# Designing a minibinder against YoeB

The target is the putative bacterial mRNA interferase YoeB.

Target sequence: MKLVWTLSSWDDYEFWQRTDARMVEKINDLIRNAKRTPFAGLGKPEPLKGDMAGYWSRRITAEHRFVYRVSGSGSEQRLEVIQCRFHYQ

Starting binder sequence: MKTLLEKLEEDYKKHGFYDENDNPVSFEEMKKSIASAKDGDLIIFRMKKKPPIEFRMMKSDIKRIKKDL

Here is the predicted structure of the unmutated complex.
Amino acid sequence: MKLVWTLSSWDDYEFWQRTDARMVEKINDLIRNAKRTPFAGLGKPEPLKGDMAGYWSRRITAEHRFVYRVSGSGSEQRLEVIQCRFHYQ
Amino acid sequence: MKTLLEKLEEDYKKHGFYDENDNPVSFEEMKKSIASAKDGDLIIFRMKKKPPIEFRMMKSDIKRIKKDL
């Protein structure tokens, strides 16, 4: 599964790289787990609703969420990281 | 605090970018693509790193960058 970022989610990830390596490791664990089992596993994955329908959320900490979407099929399947800092709005 | 556009320019200067067809793209070309984007347009860039970092431009990213263009 290919890994794809938004500009915002890459900015979140770089923020953690500069400020808290433990958060980077948590996010990396979530990415690896989501690639293996997109809709179950680490961080209590849950589907989002409303305007965020089609997106999923996993917990990084109480304050921070890992928001993602799985798109494509077969060898073109992508894990799209939407956000990895703060709670979604 | 740096804007999304400023951060994108820093990444461009450090690494360079490719378009969706893997052609090298200038920062001016990237700005033109974002400035002319319409609802439903799919805009993808790849930052030149090992491995490459692929970005899909979300509507919210496009709106934020357009404010600063």

Every structure and outcome here is a computer prediction, with no laboratory measurement behind it.

## Round 1

Problem: The binder's Phe55, in its second strand, rests against target Trp5, Leu7 and Trp10. What does leucine in place of Phe55 do?

Solution: It is predicted to be tolerated, and the starting design remains the baseline. Leu55 touches both tryptophans but not Leu7. Elsewhere, binder Lys14 gains a salt bridge to target Glu14, while binder Asp61 loses its hydrogen bonds to the target. An aromatic ring seems dispensable here.

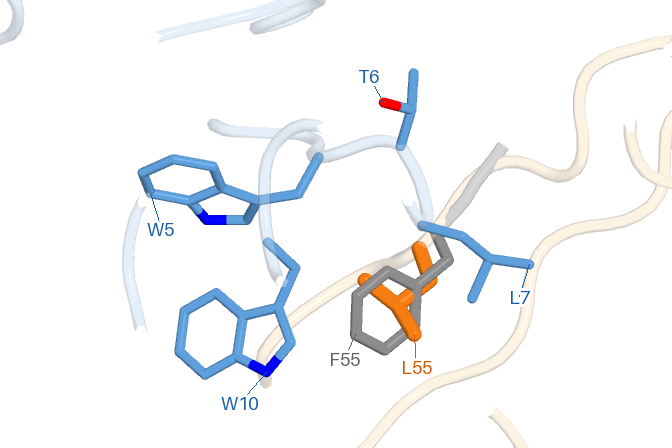
Leucine (orange) in place of Phe55 (gray), with target Trp5, Leu7 and Trp10 (blue). Throughout, dashed lines are the polar contacts of just the one model drawn; a bond that most other predictions lack is treated as absent in the text.

## Round 2

Problem: Binder Ile53 shares target Trp5 and Trp10 with Phe55. What follows from aspartate in place of Ile53 and isoleucine in place of Phe55?

Solution: The predicted effect is negative, so neither is kept. The binder cannot be placed reliably. A charge beside the tryptophan rings may be costly, but the two mutations cannot be judged separately.

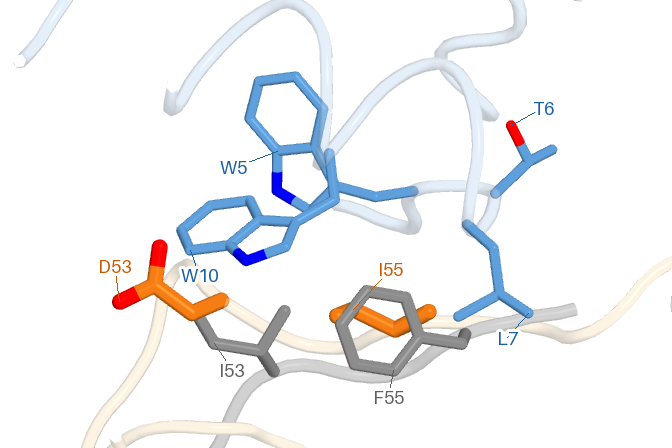
Aspartate in place of Ile53 and isoleucine in place of Phe55, with target Trp5, Leu7 and Trp10.

## Round 3

Problem: Next to the tryptophan-facing Ile53, binder Glu54 touches target Val4 and forms a backbone hydrogen bond with Trp5. How does the design fare with proline in place of Ile53 and lysine in place of Glu54?

Solution: The pair is predicted to be severely damaging and is dropped. No dependable pose emerges. Proline restricts the backbone and lacks an amide hydrogen, so it may disturb strand pairing, though lysine could contribute.

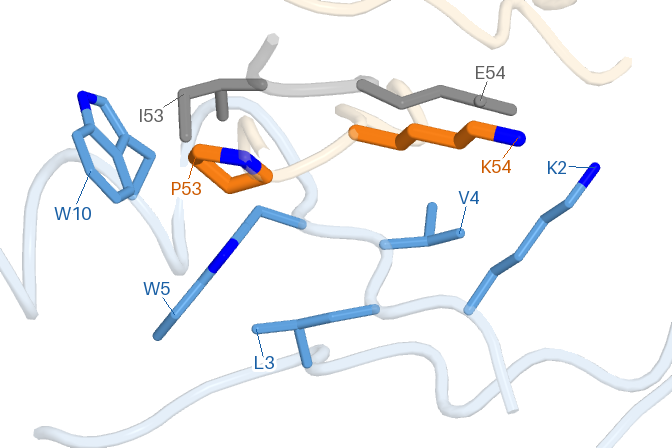
Proline in place of Ile53 and lysine in place of Glu54, with target Val4, Trp5 and Trp10.

## Round 4

Problem: Asp61, in the binder's third helix, hydrogen-bonds to target Ser8 and the Leu7 backbone, while binder Ile53 covers the tryptophans. What about lysine in place of Ile53 and glycine in place of Asp61?

Solution: This is expected to hurt greatly, and the baseline stands. The new contacts are uncertain. Giving up a hydrophobic side chain and a hydrogen-bonding one probably weakens two parts of the interface at once.

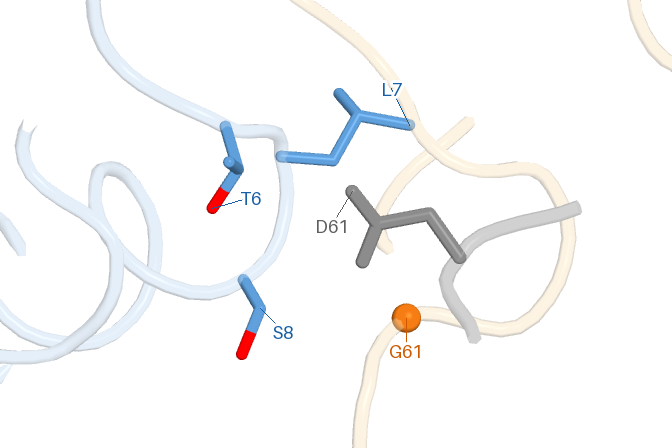
Glycine in place of Asp61, with target Thr6, Leu7 and Ser8.

## Round 5

Problem: Binder Glu54 lies against target Val4, and the binder's loop residue Met58 against target Thr6. What happens with asparagine in place of Glu54 and arginine in place of Met58?

Solution: The combination is computed to be unfavorable and is set aside. With the pose unresolved, asparagine's weak preference for strands and the new charge near Thr6 are only possible causes.

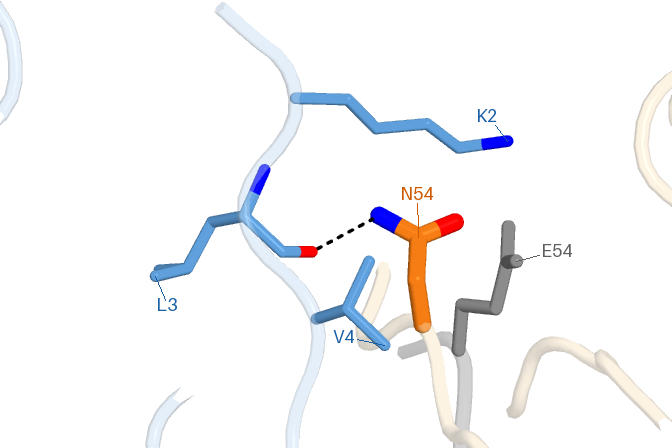
Asparagine in place of Glu54, with target Lys2, Leu3 and Val4.

## Round 6

Problem: Binder Phe55 meets target Trp5, Leu7 and Trp10, and binder Met58 meets target Thr6. What comes of threonine in place of Phe55 and phenylalanine in place of Met58?

Solution: The predicted effect is strongly negative, and both are discarded. The binder's position is unclear. Threonine may be too small and polar for the tryptophans, and a rigid ring may fit the loop poorly.

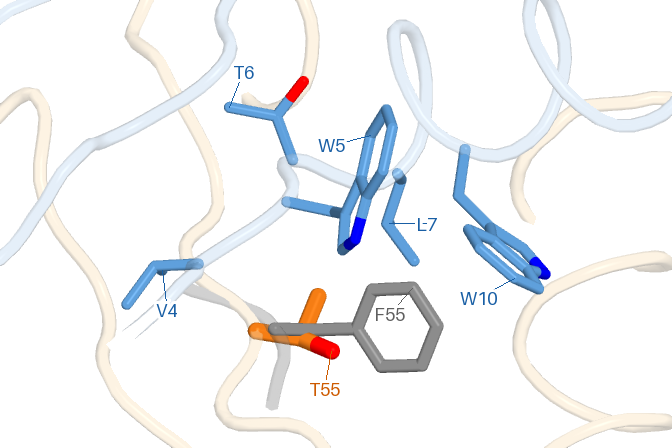
Threonine in place of Phe55, with target Trp5, Leu7 and Trp10.

## Round 7

Problem: Leu8, in the binder's first helix, touches target Leu7, as does binder Phe55. How do alanine in place of Leu8 and tyrosine in place of Phe55 compare with the baseline?

Solution: They are expected to hurt and are not retained. There is no trustworthy pose to inspect. Alanine could leave a cavity, while tyrosine could push a hydroxyl into nonpolar surroundings.

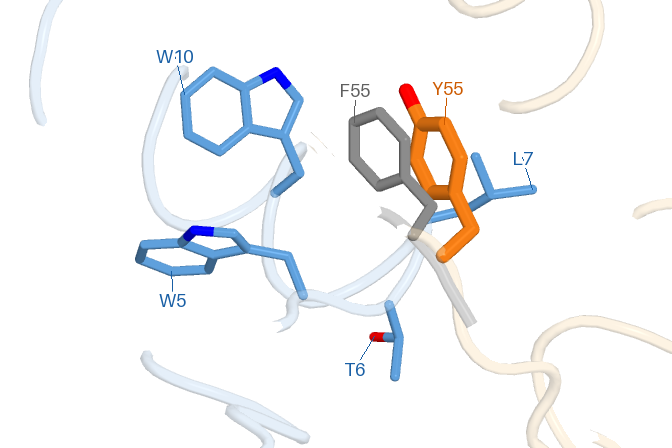
Tyrosine in place of Phe55, with target Trp5, Leu7 and Trp10.

## Round 8

Problem: Binder Asp61 touches target Leu7 and hydrogen-bonds to its backbone and to Ser8. What does glutamate in place of Asp61 do?

Solution: It is computed to be highly favorable and enters the baseline. Glu61 still touches Leu7 and now hydrogen-bonds to the backbones of both Leu7 and Ser8. The extra methylene probably lets the carboxylate reach the exposed amide groups where the target's helix begins, a site that suits negative charge. Binder Phe45 also takes over from Phe55 against target Leu7.

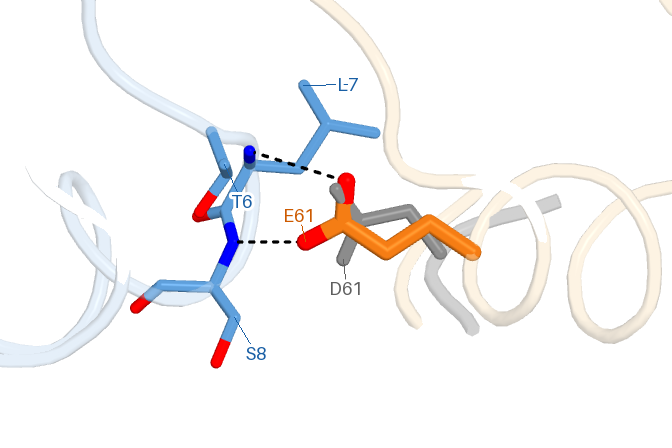
Glutamate in place of Asp61, with target Thr6, Leu7 and Ser8.

## Round 9

Problem: Binder Arg56 pairs with the backbone of target Trp5 and forms a salt bridge with Glu80, near the target's Arg69 and Arg78. Binder Glu61 caps the target helix. What results from glutamine in place of Arg56 and histidine in place of Glu61?

Solution: The pair is predicted to be very damaging, leaving the baseline unchanged. Gln56 keeps the backbone pairing and hydrogen-bonds to Glu80, but His61 makes no lasting contact. Binder Leu8 and Met47 also leave target Leu7 and Trp10, respectively. Losing the cap is a plausible cause, though it is not isolated.

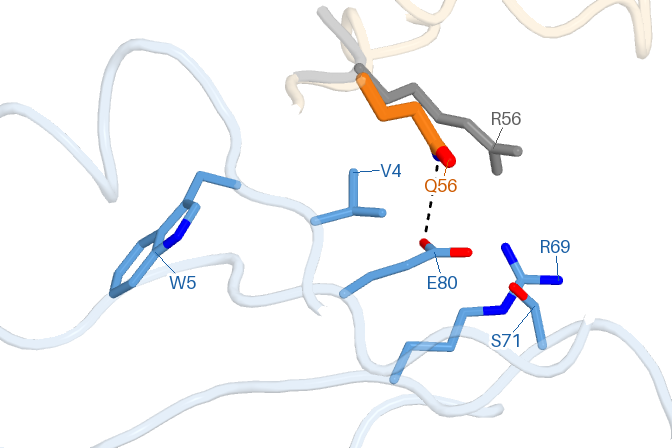
Glutamine in place of Arg56, with target Trp5, Arg69 and Glu80.

## Round 10

Problem: In the binder's first strand, Ile44 has no consistent target contact, and Arg46 sits near target Lys2. What about threonine in place of Ile44 and lysine in place of Arg46?

Solution: These mutations are expected to help, and both join the baseline. Neither new residue steadily touches the target. Relief of repulsion with Lys2 may explain the gain, although threonine could also suit the binder's own strand.

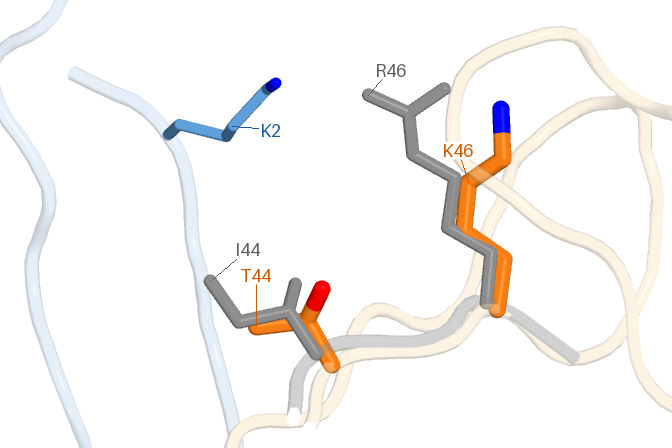
Threonine in place of Ile44 and lysine in place of Arg46, with target Lys2.

## Round 11

Problem: Leu4, in the binder's first helix, grazes target Leu7, and binder Glu61 bonds to the target backbone at Leu7 and Ser8. What follows from lysine in place of Leu4 and tyrosine in place of Glu61?

Solution: The result is computed to be highly unfavorable, and neither is kept. Lys4 only brushes target Ser8 and Asp11. Tyr61 rests on Leu7 without the hydrogen bonds, and binder Leu8 and Phe45 lose that leucine. New contacts elsewhere, including binder Leu42 with target Val4, apparently cannot compensate.

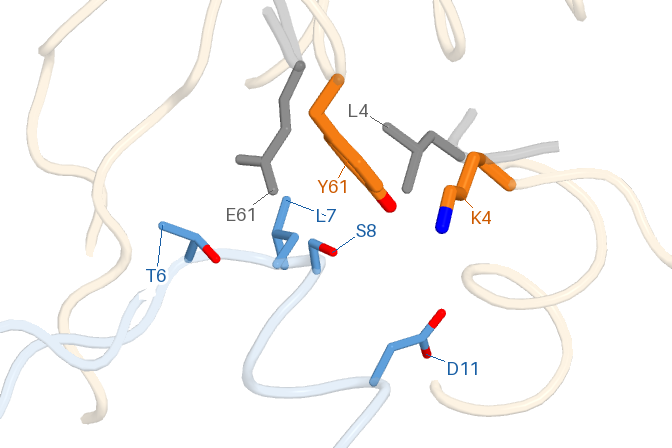
Lysine in place of Leu4 and tyrosine in place of Glu61, with target Leu7, Ser8 and Asp11.

## Round 12

Problem: Asp68, in the binder's third helix, has no regular partner on the target. What does serine in place of Asp68 do?

Solution: The predicted effect is neutral, so Asp68 stays. Serine finds no partner either, which probably explains the indifference.

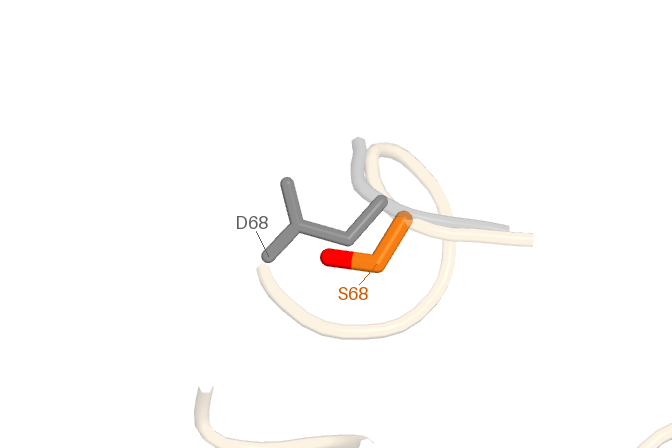
Serine in place of Asp68, with no target residue near enough to draw.

## Round 13

Problem: Binder Phe55 touches target Trp5 and Trp10, and binder Arg56 forms a salt bridge with target Glu80. How do methionine in place of Phe55 and tyrosine in place of Arg56 fare?

Solution: They are predicted to be tolerated but are not adopted. Met55 reaches both tryptophans and target Leu7, while Tyr56 keeps the Trp5 backbone bond and leans on Glu80. Flexible, nonpolar methionine seems an adequate substitute, and less repulsion from the target's arginines may offset the lost salt bridge.

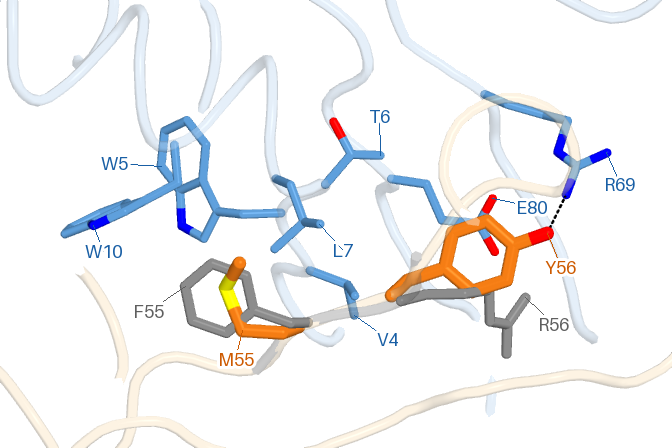
Methionine in place of Phe55 and tyrosine in place of Arg56, with target Trp5, Leu7, Trp10 and Glu80.

## Round 14

Problem: The same binder residues face the target's tryptophans and Glu80. What happens with serine in place of Phe55 and glutamate in place of Arg56?

Solution: This is expected to hurt badly, and the baseline holds. No reliable arrangement is found. Serine probably leaves the tryptophans poorly covered, and glutamate may repel Glu80 despite the arginines nearby.

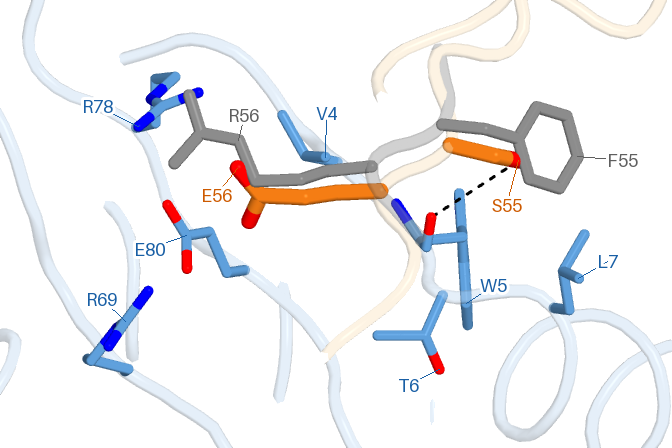
Serine in place of Phe55 and glutamate in place of Arg56, with target Trp5, Arg69, Arg78 and Glu80.

## Round 15

Problem: Lys49 lies in a binder loop with no persistent target contact. What comes of methionine in place of Lys49?

Solution: The mutation is computed to be unfavorable, so lysine remains. Met49 reaches target Trp10, and binder Glu54 switches its salt bridge from target Lys2 to Arg78. These contacts do not explain the decline.

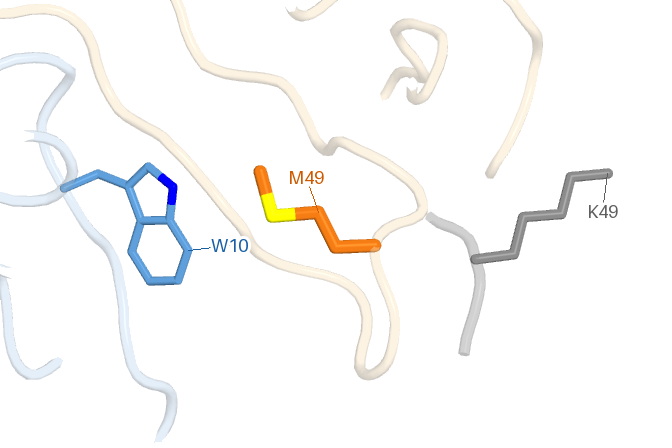
Methionine in place of Lys49, with target Trp10 and the old binder laid onto the new pose.

## Round 16

Problem: Binder Glu54 forms a salt bridge with target Lys2 and a backbone bond with Trp5. What does isoleucine in place of Glu54 do?

Solution: It is predicted to be tolerated, without displacing the baseline. Ile54 keeps the backbone bond and trades Lys2 for contact with target Val4. Strand pairing seems to matter more here than charge.

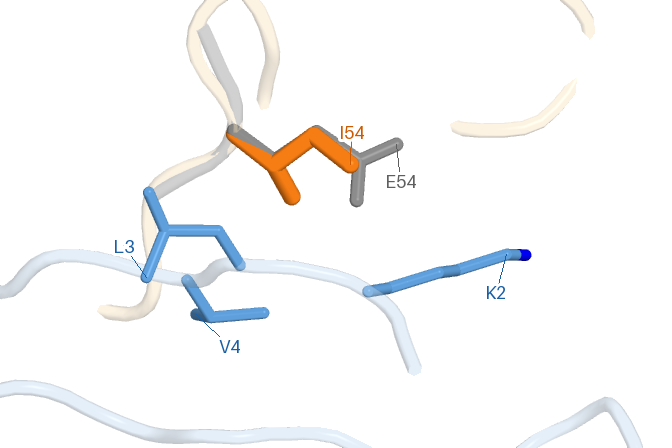
Isoleucine in place of Glu54, with target Lys2, Leu3 and Val4.

## Round 17

Problem: Binder Glu54 pairs with target Trp5, and binder Glu61 caps the target helix. What about proline in place of Glu54 and arginine in place of Glu61?

Solution: The predicted effect is sharply negative, and both are rejected. The pose is too uncertain to read. Proline cannot donate a backbone hydrogen bond and arginine cannot stand in for a carboxylate, so both attachments may suffer.

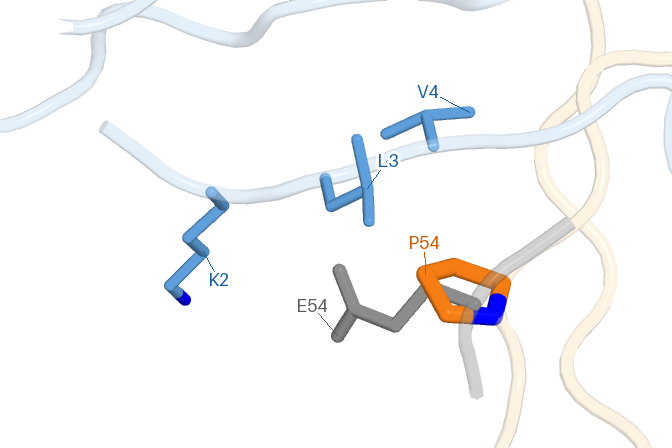
Proline in place of Glu54, with target Lys2, Leu3 and Val4.

## Round 18

Problem: The binder's loop residues Tyr18 and Lys50 make no stable contact with the target. What results from leucine in place of Tyr18 and aspartate in place of Lys50?

Solution: The pair is predicted to be advantageous and is carried forward. Neither new residue engages the target. Binder Glu54 gains contact with target Val4 and binder Phe55 with target Thr6, while binder Leu8 leaves target Leu7. These shifts give no clear explanation, and the effect may be indirect.

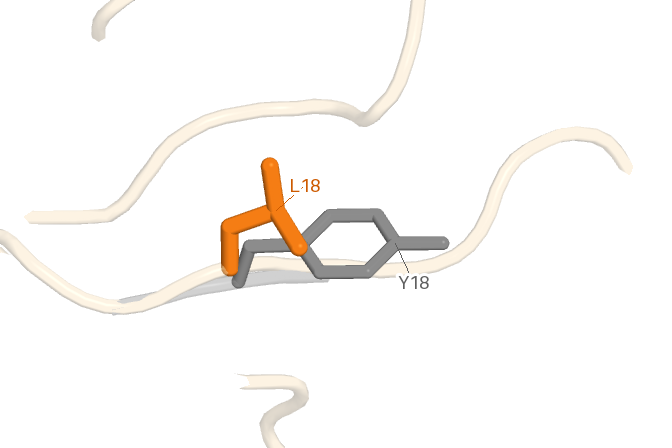
Leucine in place of Tyr18, with no target residue near enough to draw.

## What the target wants from a binder

The best design comes from round 18 and is computed to be far more favorable than the start, with a confidently predicted interface. It carries Leu18, Thr44, Lys46, Asp50 and Glu61.

Final binder sequence: MKTLLEKLEEDYKKHGFLDENDNPVSFEEMKKSIASAKDGDLITFKMKKDPPIEFRMMKSEIKRIKKDL

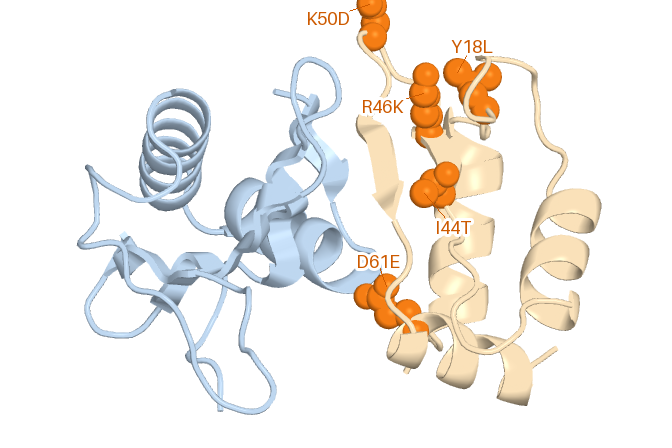
The whole final complex, with the target pale blue, the binder pale orange and the side chains that differ from the start as orange spheres.

The predictions favor a binder strand whose positions 54 and 56 pair with the backbone of target Trp5. Their side chains have some latitude: glutamate or isoleucine at 54, and arginine or, alongside Met55, tyrosine at 56.

They also favor nonpolar cover for target Trp5, Leu7 and Trp10, supplied by binder Leu4, Phe45, Met47, Ile53, Met57 and position 55, where phenylalanine, leucine or methionine serves. Around this patch, binder Met58 rests on target Thr6, and binder Lys7 and Arg56 form salt bridges with target Asp11 and Glu80, respectively. The clearest single preference is glutamate at binder position 61, reaching the target backbone at Leu7 and Ser8.

The predictions disfavor designs with proline in the pairing strand, a charge at 53, a polar side chain at 55 or no carboxylate at 61, although each of these warnings rests on paired mutations.